# A minibinder against ribosomal large subunit pseudouridine synthase C

The target was ribosomal large subunit pseudouridine synthase C from Chlamydiota, or possibly one domain of it. The site lay across several β-strands and their neighboring loops, where aromatic and aliphatic side chains mix with charged ones.

Target sequence: MQIIFSDNHVLVVMKPAGLSTQPHYPIKDNLTDLAKAWVKKEYKKPGEVYLECIHRLDKPVSGLVLFARTSKALTRLQQSMREKQMSKTYFAWVETSENLKTLKQLEHTLTHVNHRAKIVKSNHIQGKLAQLEYSIIAEKGDFSLVKIKLHTGRYHQIRVQFSAIGSPVLGDVKYGSKKHLPKQKIALHHACMSFPHPITQEVIACEGMLSDWQELF

The binder was a 66-residue helical protein, starting from this sequence: MSRRERLAEILDSAENRAEYRILLQLARLRDAPPGFRERLRELYAGASPAERRRFEEEREEVRRIF

This is the structural model for those sequences.
């Protein structure tokens, strides 16, 4: 398990693709339990370890996950998230489309039903606004590498929003990709994030890339 | 410079490092995407001296791995 940042209050780790962020009965393997075990060993904790994620990544998605090491840190980090004081940047390989080349921002209203995000009309009573912006930084064959700045964090947001414009994430068969990737991963990575430290209020900025991204092609 | 502006600069630096690293990884592919070297040059040319040192560290790490 790769540690990106650690102190007495926060922990940032790299989640590999194919691992759940939190416990999911009956599956026991998850990032949170691995991170708790690391904290217990590293900080020589004799009892139960408090560790709560601030946000989650989908099982097939890789990248940075922020944990609070105390309930005080959790409350403050959740408040920072509600106040839009956190920033999140993803990279993704997506299928190229004309909409991808002309749009720079995506805005949709989403619902979450039965483990799937769906785009709904803007006046839908259960609908929630989803916003992101992106730029194309490379192209290869029928695919584009996009850098994504996420403005909201809705369930499967990136996956459904890019699918809706004809540019599903590579490997994301659930949302219309024509290809599977090995180990049931998708080409979506949470590469950068920033947040105010819950105690000092100084900005922590983290980045990290998995070394196996070049193997997608 | 305001706090908001400083926060944006810190995140931009982290994003530039991540983008630089992924483009370096792509340079190792048999069929590297067209234009990636130009993008690498743009990132380097627009970087501060501190960012350029970071880019060189990323280049060494990627070279050592791949």
């Amino acid at each position: 398990m790769q540690i990106i940042f650690s102190d007495n209050h926060v922990l940032v780790v790299m989640k590999p693709a194919g691992l759940s962020t939190q416990p999911h009965y009956p599956i026991k393997d998850n990032l949170t339990d691995l991170a708790k075990a690391w904290v217990k060993k590293e900080y020589k904790k004799p009892g139960e370890v408090y560790l709560e994620c601030i946000h989650r990544l989908d099982k097939p998605v890789s990248g940075l996950v922020l944990f609070a090491r105390t309930s005080k840190a959790l409350t403050r980090l959740q408040q920072s998230m509600r106040e839009k004081q956190m920033s999140k940047t993803y990279f993704a390989w997506v299928e190229t489309s004309e909409n991808l080349k002309t749009l720079k921002q995506l805005e949709h209203t989403l619902t979450h039903v039965n483990h799937r995000a769906k785009i709904v009309k803007s006046n839908h009573i259960q609908g929630k606004l989803a916003q992101l912006e992106y730029s194309i930084i490379a192209e290869k064959g029928d695919f584009s590498l996009v850098k994504i700045k996420l403005h909201t964090g809705r369930y499967h947001q990136i996956r459904v929003q890019f699918s809706a414009i004809g540019s599903p994430v590579l490997g994301d068969v659930k949302y219309g990709s024509k290809k599977h990737l090995p180990k049931q991963k998708i080409a979506l990575h949470h590469a950068c994030m920033s947040f105010p430290h819950p105690i000092t209020q100084e900005v922590i900025a983290c980045e990290g890339m998995l070394s196996d991204w070049q193997e997608l092609f | 410079m305001s706090r908001r502006e400083r926060l944006a600069e810190i995140l931009d630096s982290a994003e530039n490092r991540a983008e630089y690293r992924i483009l370096l990884q792509l340079a190792r592919l048999r069929d590297a995407p067209p234009g990636f070297r130009e993008r690498l040059r743009e990132l380097y040319a627009g970087a501060s001296p501190a960012e350029r040192r970071r880019f060189e560290e990323e280049r060494e790490e990627v070279r050592r791995i791949f």

All structures and binding effects described here were computed rather than measured. Each mutant was made from the current lead, initially the starting design, and compared with it. Only predicted improvements were carried forward.

## 1. R17I

Binder Arg17, in helix 1, formed a salt bridge with target Glu207. Predicted binding strength for R17I was lower than for the current lead. The mutant could not be placed reliably on the target, plausibly because isoleucine cannot pair with the carboxylate.

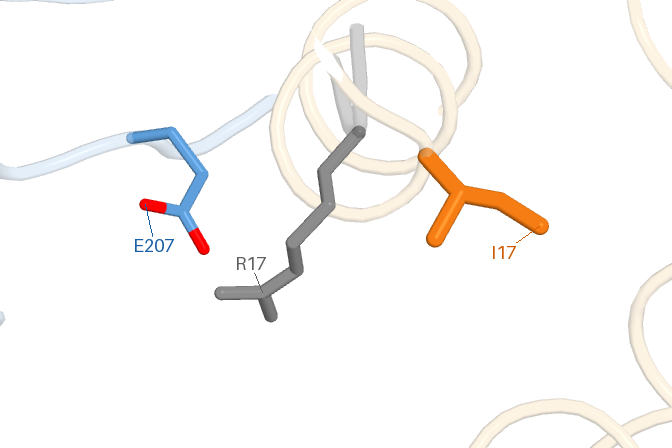
R17I, overlaid on the earlier pose, with the old side chain in gray, the new one in orange and target Glu207 in blue. These views use one predicted model apiece and draw its polar contacts as dashes; the text counts only contacts that most of the models share.

## 2. L7I

Leu7, earlier in the same binder helix, rested against target Val203. With L7I introduced, computed affinity was about the same. Isoleucine also reached Val203, suggesting that either aliphatic shape could serve this contact.

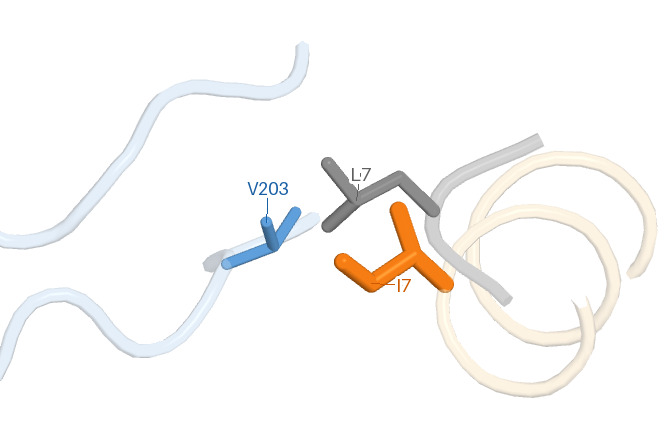
L7I beside target Val203.

## 3. I22A

Binder Ile22, in helix 1, sat among target Phe91, Leu145 and Trp213. I22A was predicted to reduce affinity. No dependable binding mode emerged, and a methyl group was probably too small to cover this hydrophobic patch.

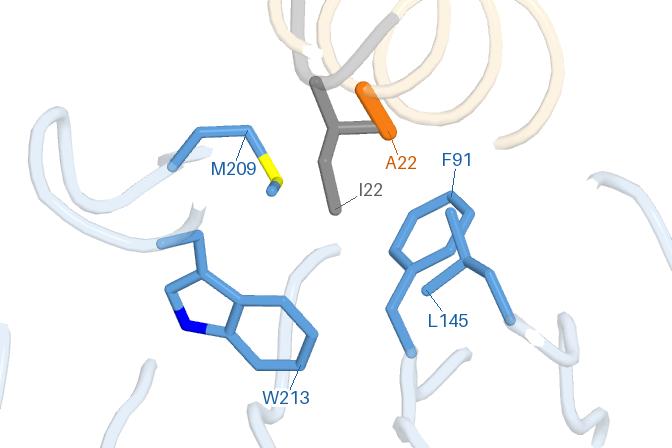
I22A with target Phe91, Leu145, Met209 and Trp213.

## 4. G35E

Gly35, in binder helix 2, had no persistent contact with the target. Modelling G35E gave improved binding, and this mutant became the current lead. Glu35 had no lasting partner either, so contacts did not explain the gain. Replacing a flexible glycine may have steadied the helix.

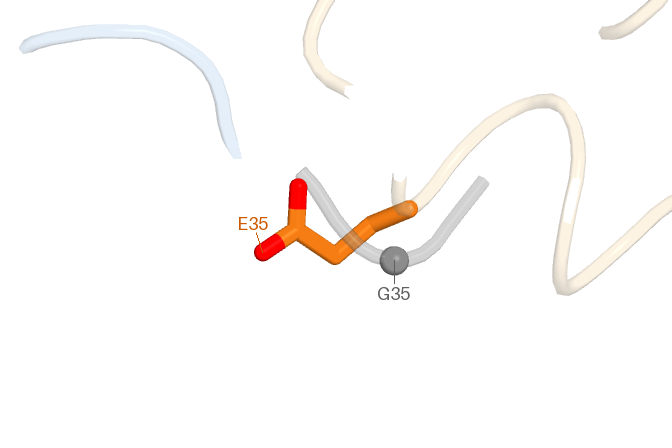
G35E, with no target residue near enough to draw.

## 5. D31Q

Asp31, in a binder loop, only grazed target Lys140. In the computational screen, D31Q weakened binding greatly. The mutant's placement became uncertain. Losing a negative charge near the lysine may have mattered, although so light a contact hardly explained the size of the drop.

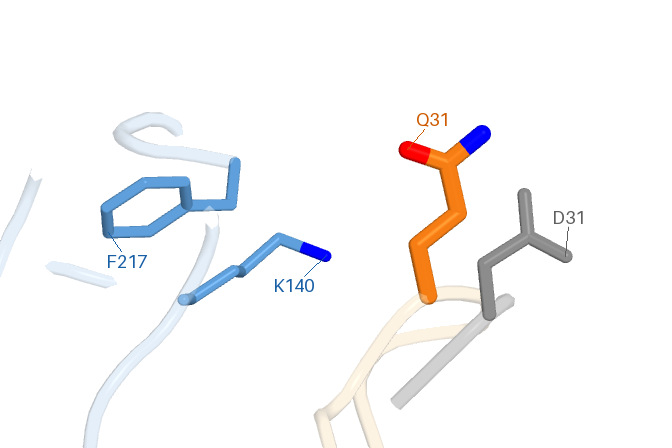
D31Q with target Lys140 and Phe217.

## 6. I10A and I22Y

In binder helix 1, Ile10 brushed target Ala205, while Ile22 nestled against Phe91, Leu145, Met209 and Trp213. Predicted binding strength with I10A and I22Y was higher, and both joined G35E in the current lead.

Tyr22 hydrogen-bonded to target Trp93 while retaining Leu145, Met209 and Trp213, and Ala10 lightly touched target Val203 and Ala205. Elsewhere, binder Arg3 gained a hydrogen bond to target Gln201, and binder Leu7 gained packing against Gln85 and a backbone hydrogen bond to Ser194. Binder Leu29 eased away from target Gln214. Tyrosine seemed well suited to a greasy patch with a polar partner at its edge, but neither substitution could be credited alone.

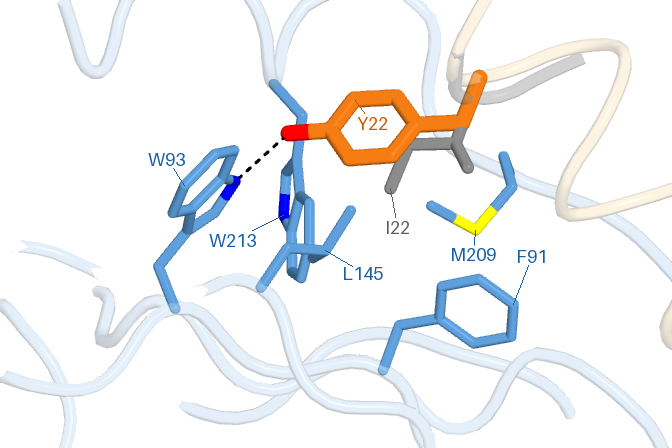
I22Y among target Phe91, Trp93, Leu145, Met209 and Trp213.

## 7. Y22F

Y22F removed the hydroxyl from binder Tyr22, the hydrogen-bond partner of target Trp93. Computed affinity was severely compromised. The binder adopted a different pose, with Phe22 against target Phe91, His189, Ala191, Cys192, Glu207, Gly208 and Met209. The hydroxyl probably specified where the ring sat, which hydrophobic packing alone does poorly.

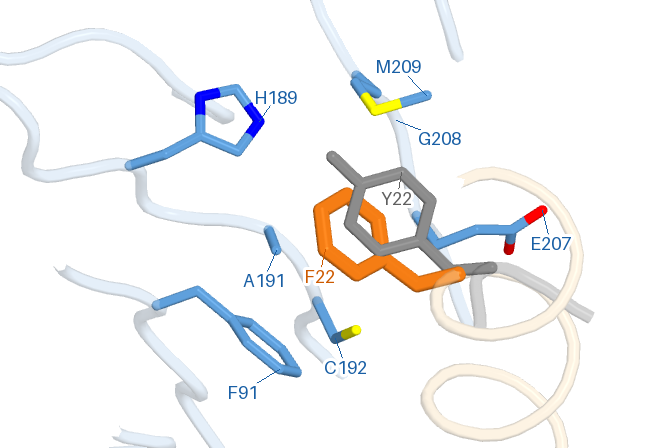
Y22F with target Phe91, His189, Ala191, Cys192, Glu207, Gly208 and Met209, the old binder overlaid on the new pose.

## 8. D12P

Binder Asp12, within helix 1, made a salt bridge to target Lys149. D12P was predicted to reduce affinity sharply. Proline found no stable contact, binder Leu7 lost its backbone hydrogen bond to target Ser194, and binder Glu15 lost its salt bridge to Lys147. Lacking an amide hydrogen, proline probably distorted the helix as well as removing the charge.

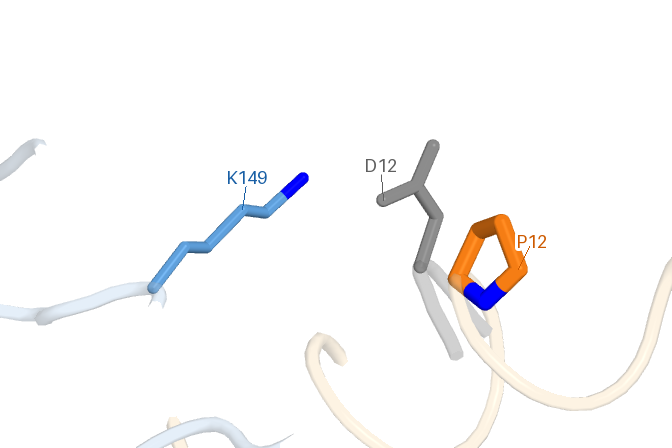
D12P beside target Lys149.

## 9. L29W

Leu29, in a binder loop, just reached target Lys140 and Gln214. Modelling L29W gave essentially unaltered binding, so leucine stayed. Tryptophan lay against target Lys140, Gln214 and Phe217 and hydrogen-bonded to the Gln214 backbone. The contacts did not reveal why these additions brought no net benefit.

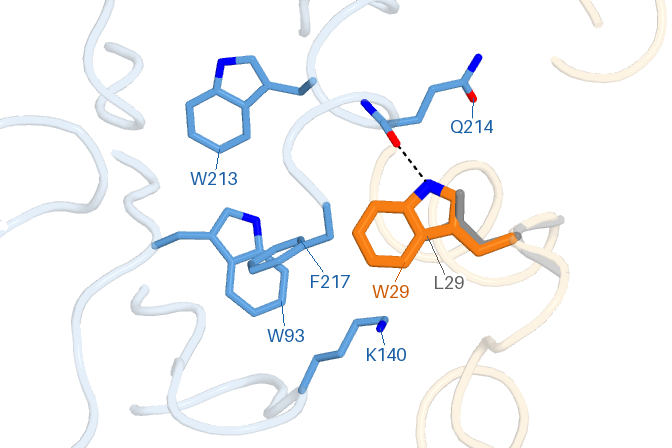
L29W with target Trp93, Lys140, Trp213, Gln214 and Phe217.

## 10. D31W

In the current lead, loop residue Asp31 formed a salt bridge with target Lys140. The screen predicted much weaker binding for D31W. The pose shifted, with tryptophan against target Trp93 and hydrogen-bonded to the Gln214 backbone. Binder Ala10, Glu15 and Ala18 gained contacts with target Val203, Ser87 and Cys192, respectively, but binder Leu7 lost its hold on Ser194 and Phe195. Together with D31Q, this suggested that a small acidic residue helped position the binder.

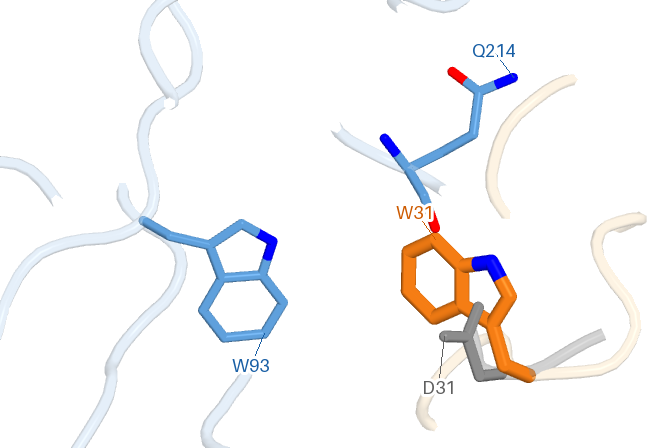
D31W with target Trp93 and Gln214, the old binder overlaid on the new pose.

## 11. F66T

The binder's C-terminal Phe66 leaned on target Gln214. Predicted binding strength for F66T was roughly level with the current lead, and phenylalanine was retained. Threonine made no sustained contact, so this terminal packing appeared dispensable.

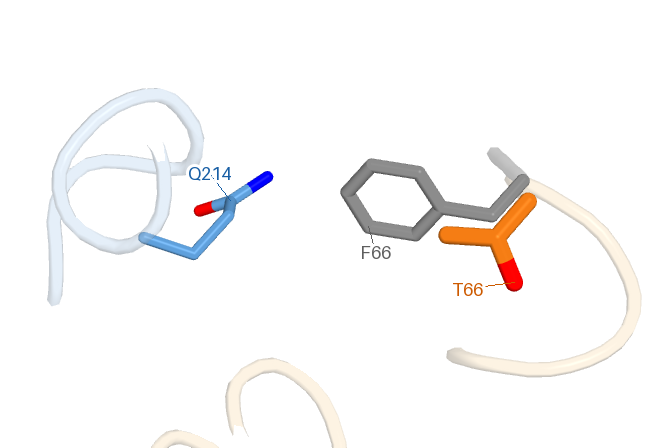
F66T near target Gln214.

## 12. R3L and L11Y

In binder helix 1, Arg3 hydrogen-bonded to target Gln85 and Gln201, and Leu11 covered target Cys192, Met193 and Ser194. Introduced together, R3L and L11Y lowered computed affinity.

Leu3 touched target Pro196 instead of the glutamines. Tyr11 spread over target Ser87, Lys88, Thr89, Lys149 and Ser194, hydrogen-bonding to Thr89 and the backbone of Lys88 and Thr89. However, binder Leu7 lost its backbone bond to Ser194, and binder Ala14 and Glu15 left target Cys192. Lost arginine bonds, a bulkier ring beneath the helix, or both could have been responsible.

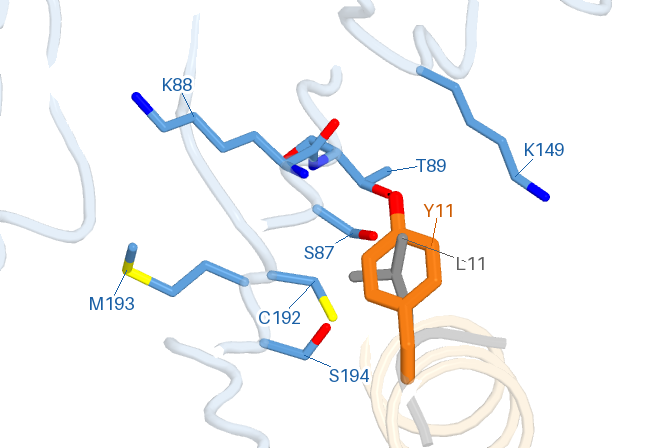
L11Y with target Ser87, Lys88, Thr89, Lys149, Cys192, Met193 and Ser194.

## 13. D12W

D12W replaced the helix 1 aspartate paired with target Lys149. It was predicted to reduce affinity. Tryptophan settled on no target residue. Both substitutions here removed the salt bridge, the likely shared cost, and proline's larger penalty fitted added backbone strain.

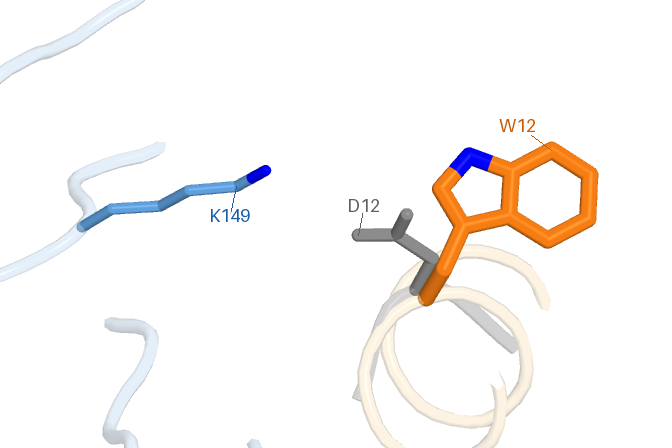
D12W beside target Lys149.

## 14. E15M

Binder Glu15, midway along helix 1, bridged target Lys147 and Lys149, hydrogen-bonded to Thr89 and touched Cys192. Modelling E15M gave impaired binding. Methionine preserved the packing against Thr89, Lys147 and Cys192 but none of the polar bonds, pointing to the carboxylate as the valuable part.

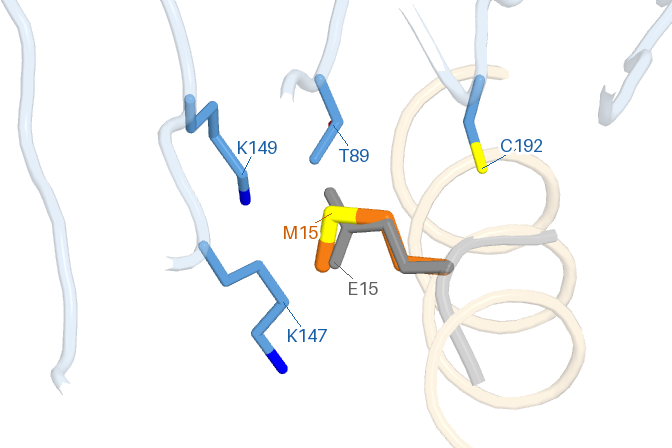
E15M with target Thr89, Lys147, Lys149 and Cys192.

## 15. R3E

R3E reversed the charge of binder Arg3, which hydrogen-bonded to target Gln85 and Gln201. In the computational screen, binding weakened greatly. The binder took a different pose, in which Glu3 had no consistent partner. Arginine's reach and hydrogen-bond donors probably helped secure the start of helix 1.

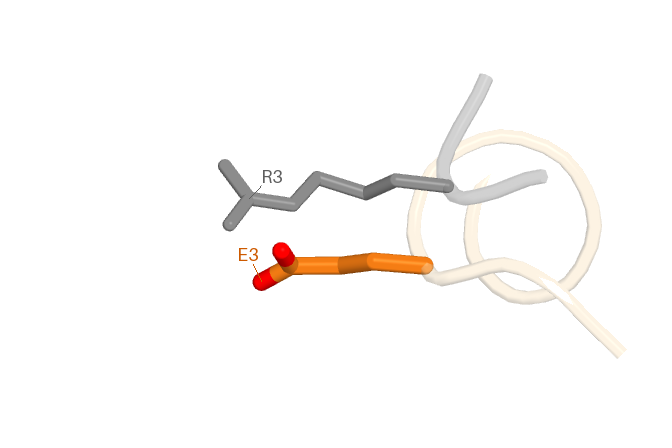
R3E, the old binder overlaid on the new pose, with no target residue near enough to draw.

## 16. E19D

Binder Glu19, in helix 1, lay across target Phe91 and Ile137 and paired with Lys147. Predicted binding strength for E19D was far lower. No reliable complex was obtained. Since the charge was unchanged, the missing methylene was probably needed for reach and packing, though aspartate is also a poorer helix former.

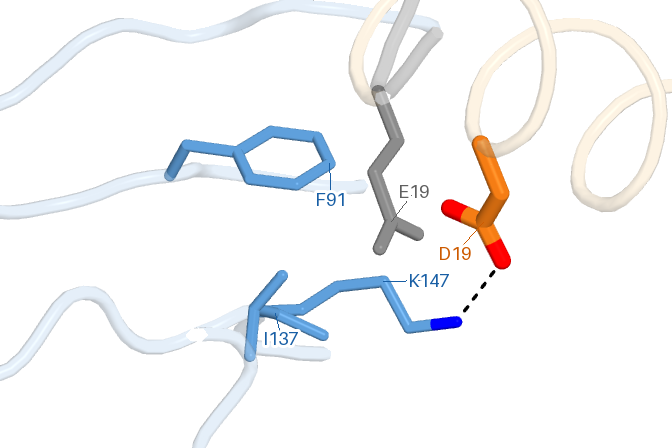
E19D with target Phe91, Ile137 and Lys147.

## 17. L29Y

Binder loop residue Leu29 made only glancing contact with target Lys140 and Gln214. With L29Y introduced, computed affinity improved, and the substitution was kept. Tyrosine hydrogen-bonded to target Gln214 and rested against it and Phe217. Binder Leu26 moved from target Trp93 to Phe217, binder Phe36 also met Phe217, and binder Ala18 gained target Phe91. Tryptophan had reached Phe217 too, so tyrosine's advantage may have come from letting its neighbors close around that ring.

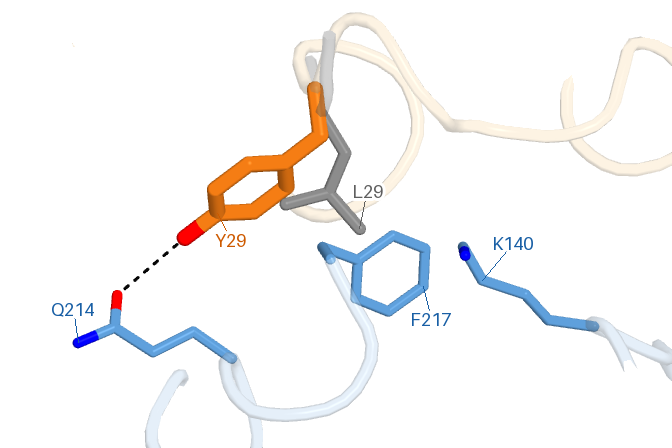
L29Y with target Lys140, Gln214 and Phe217.

## The resulting design and the target's preferences

The best design carried I10A, I22Y, L29Y and G35E. It was predicted to bind far better than the starting design, with a confidently modelled interface.

Final sequence: MSRRERLAEALDSAENRAEYRYLLQLARYRDAPPEFRERLRELYAGASPAERRRFEEEREEVRRIF

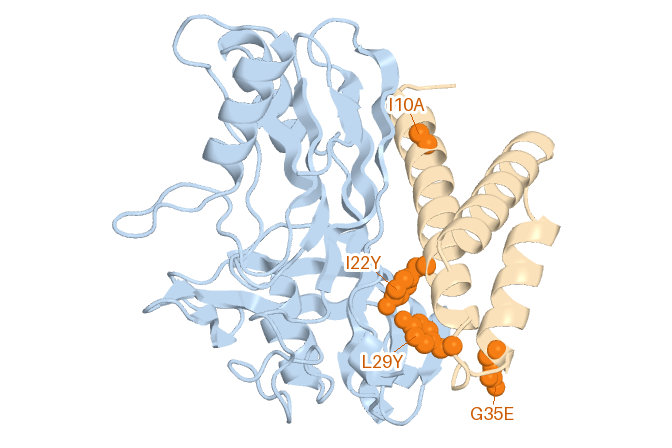
The final complex, with the target in pale blue, the binder in pale orange and side chains that differ from the start as orange spheres.

The predictions favored a long first helix laid across the target's strands, combining hydrophobic packing with matched charges. Binder positions 7 and 11 supplied aliphatic contacts. Binder Asp12, Glu15 and Glu19 answered target Lys147 and Lys149, with glutamate's full length preferred at 19. Arginine suited binder position 17, opposite target Glu207, and position 3, opposite Gln85 and Gln201.

Farther along the binder, the models favored tyrosine at 22, bonding to target Trp93, tyrosine at 29, against Gln214 and Phe217, and aspartate at 31, near Lys140. Glutamate was preferred over glycine at binder position 35 despite lacking a steady target contact, while L7I and F66T were tolerated.

The predictions argued against neutralizing or reversing these interface charges, putting proline within helix 1, and shrinking residue 22 or removing its hydroxyl. They also gave no support to bulk for its own sake, since tryptophan helped at none of the positions tried.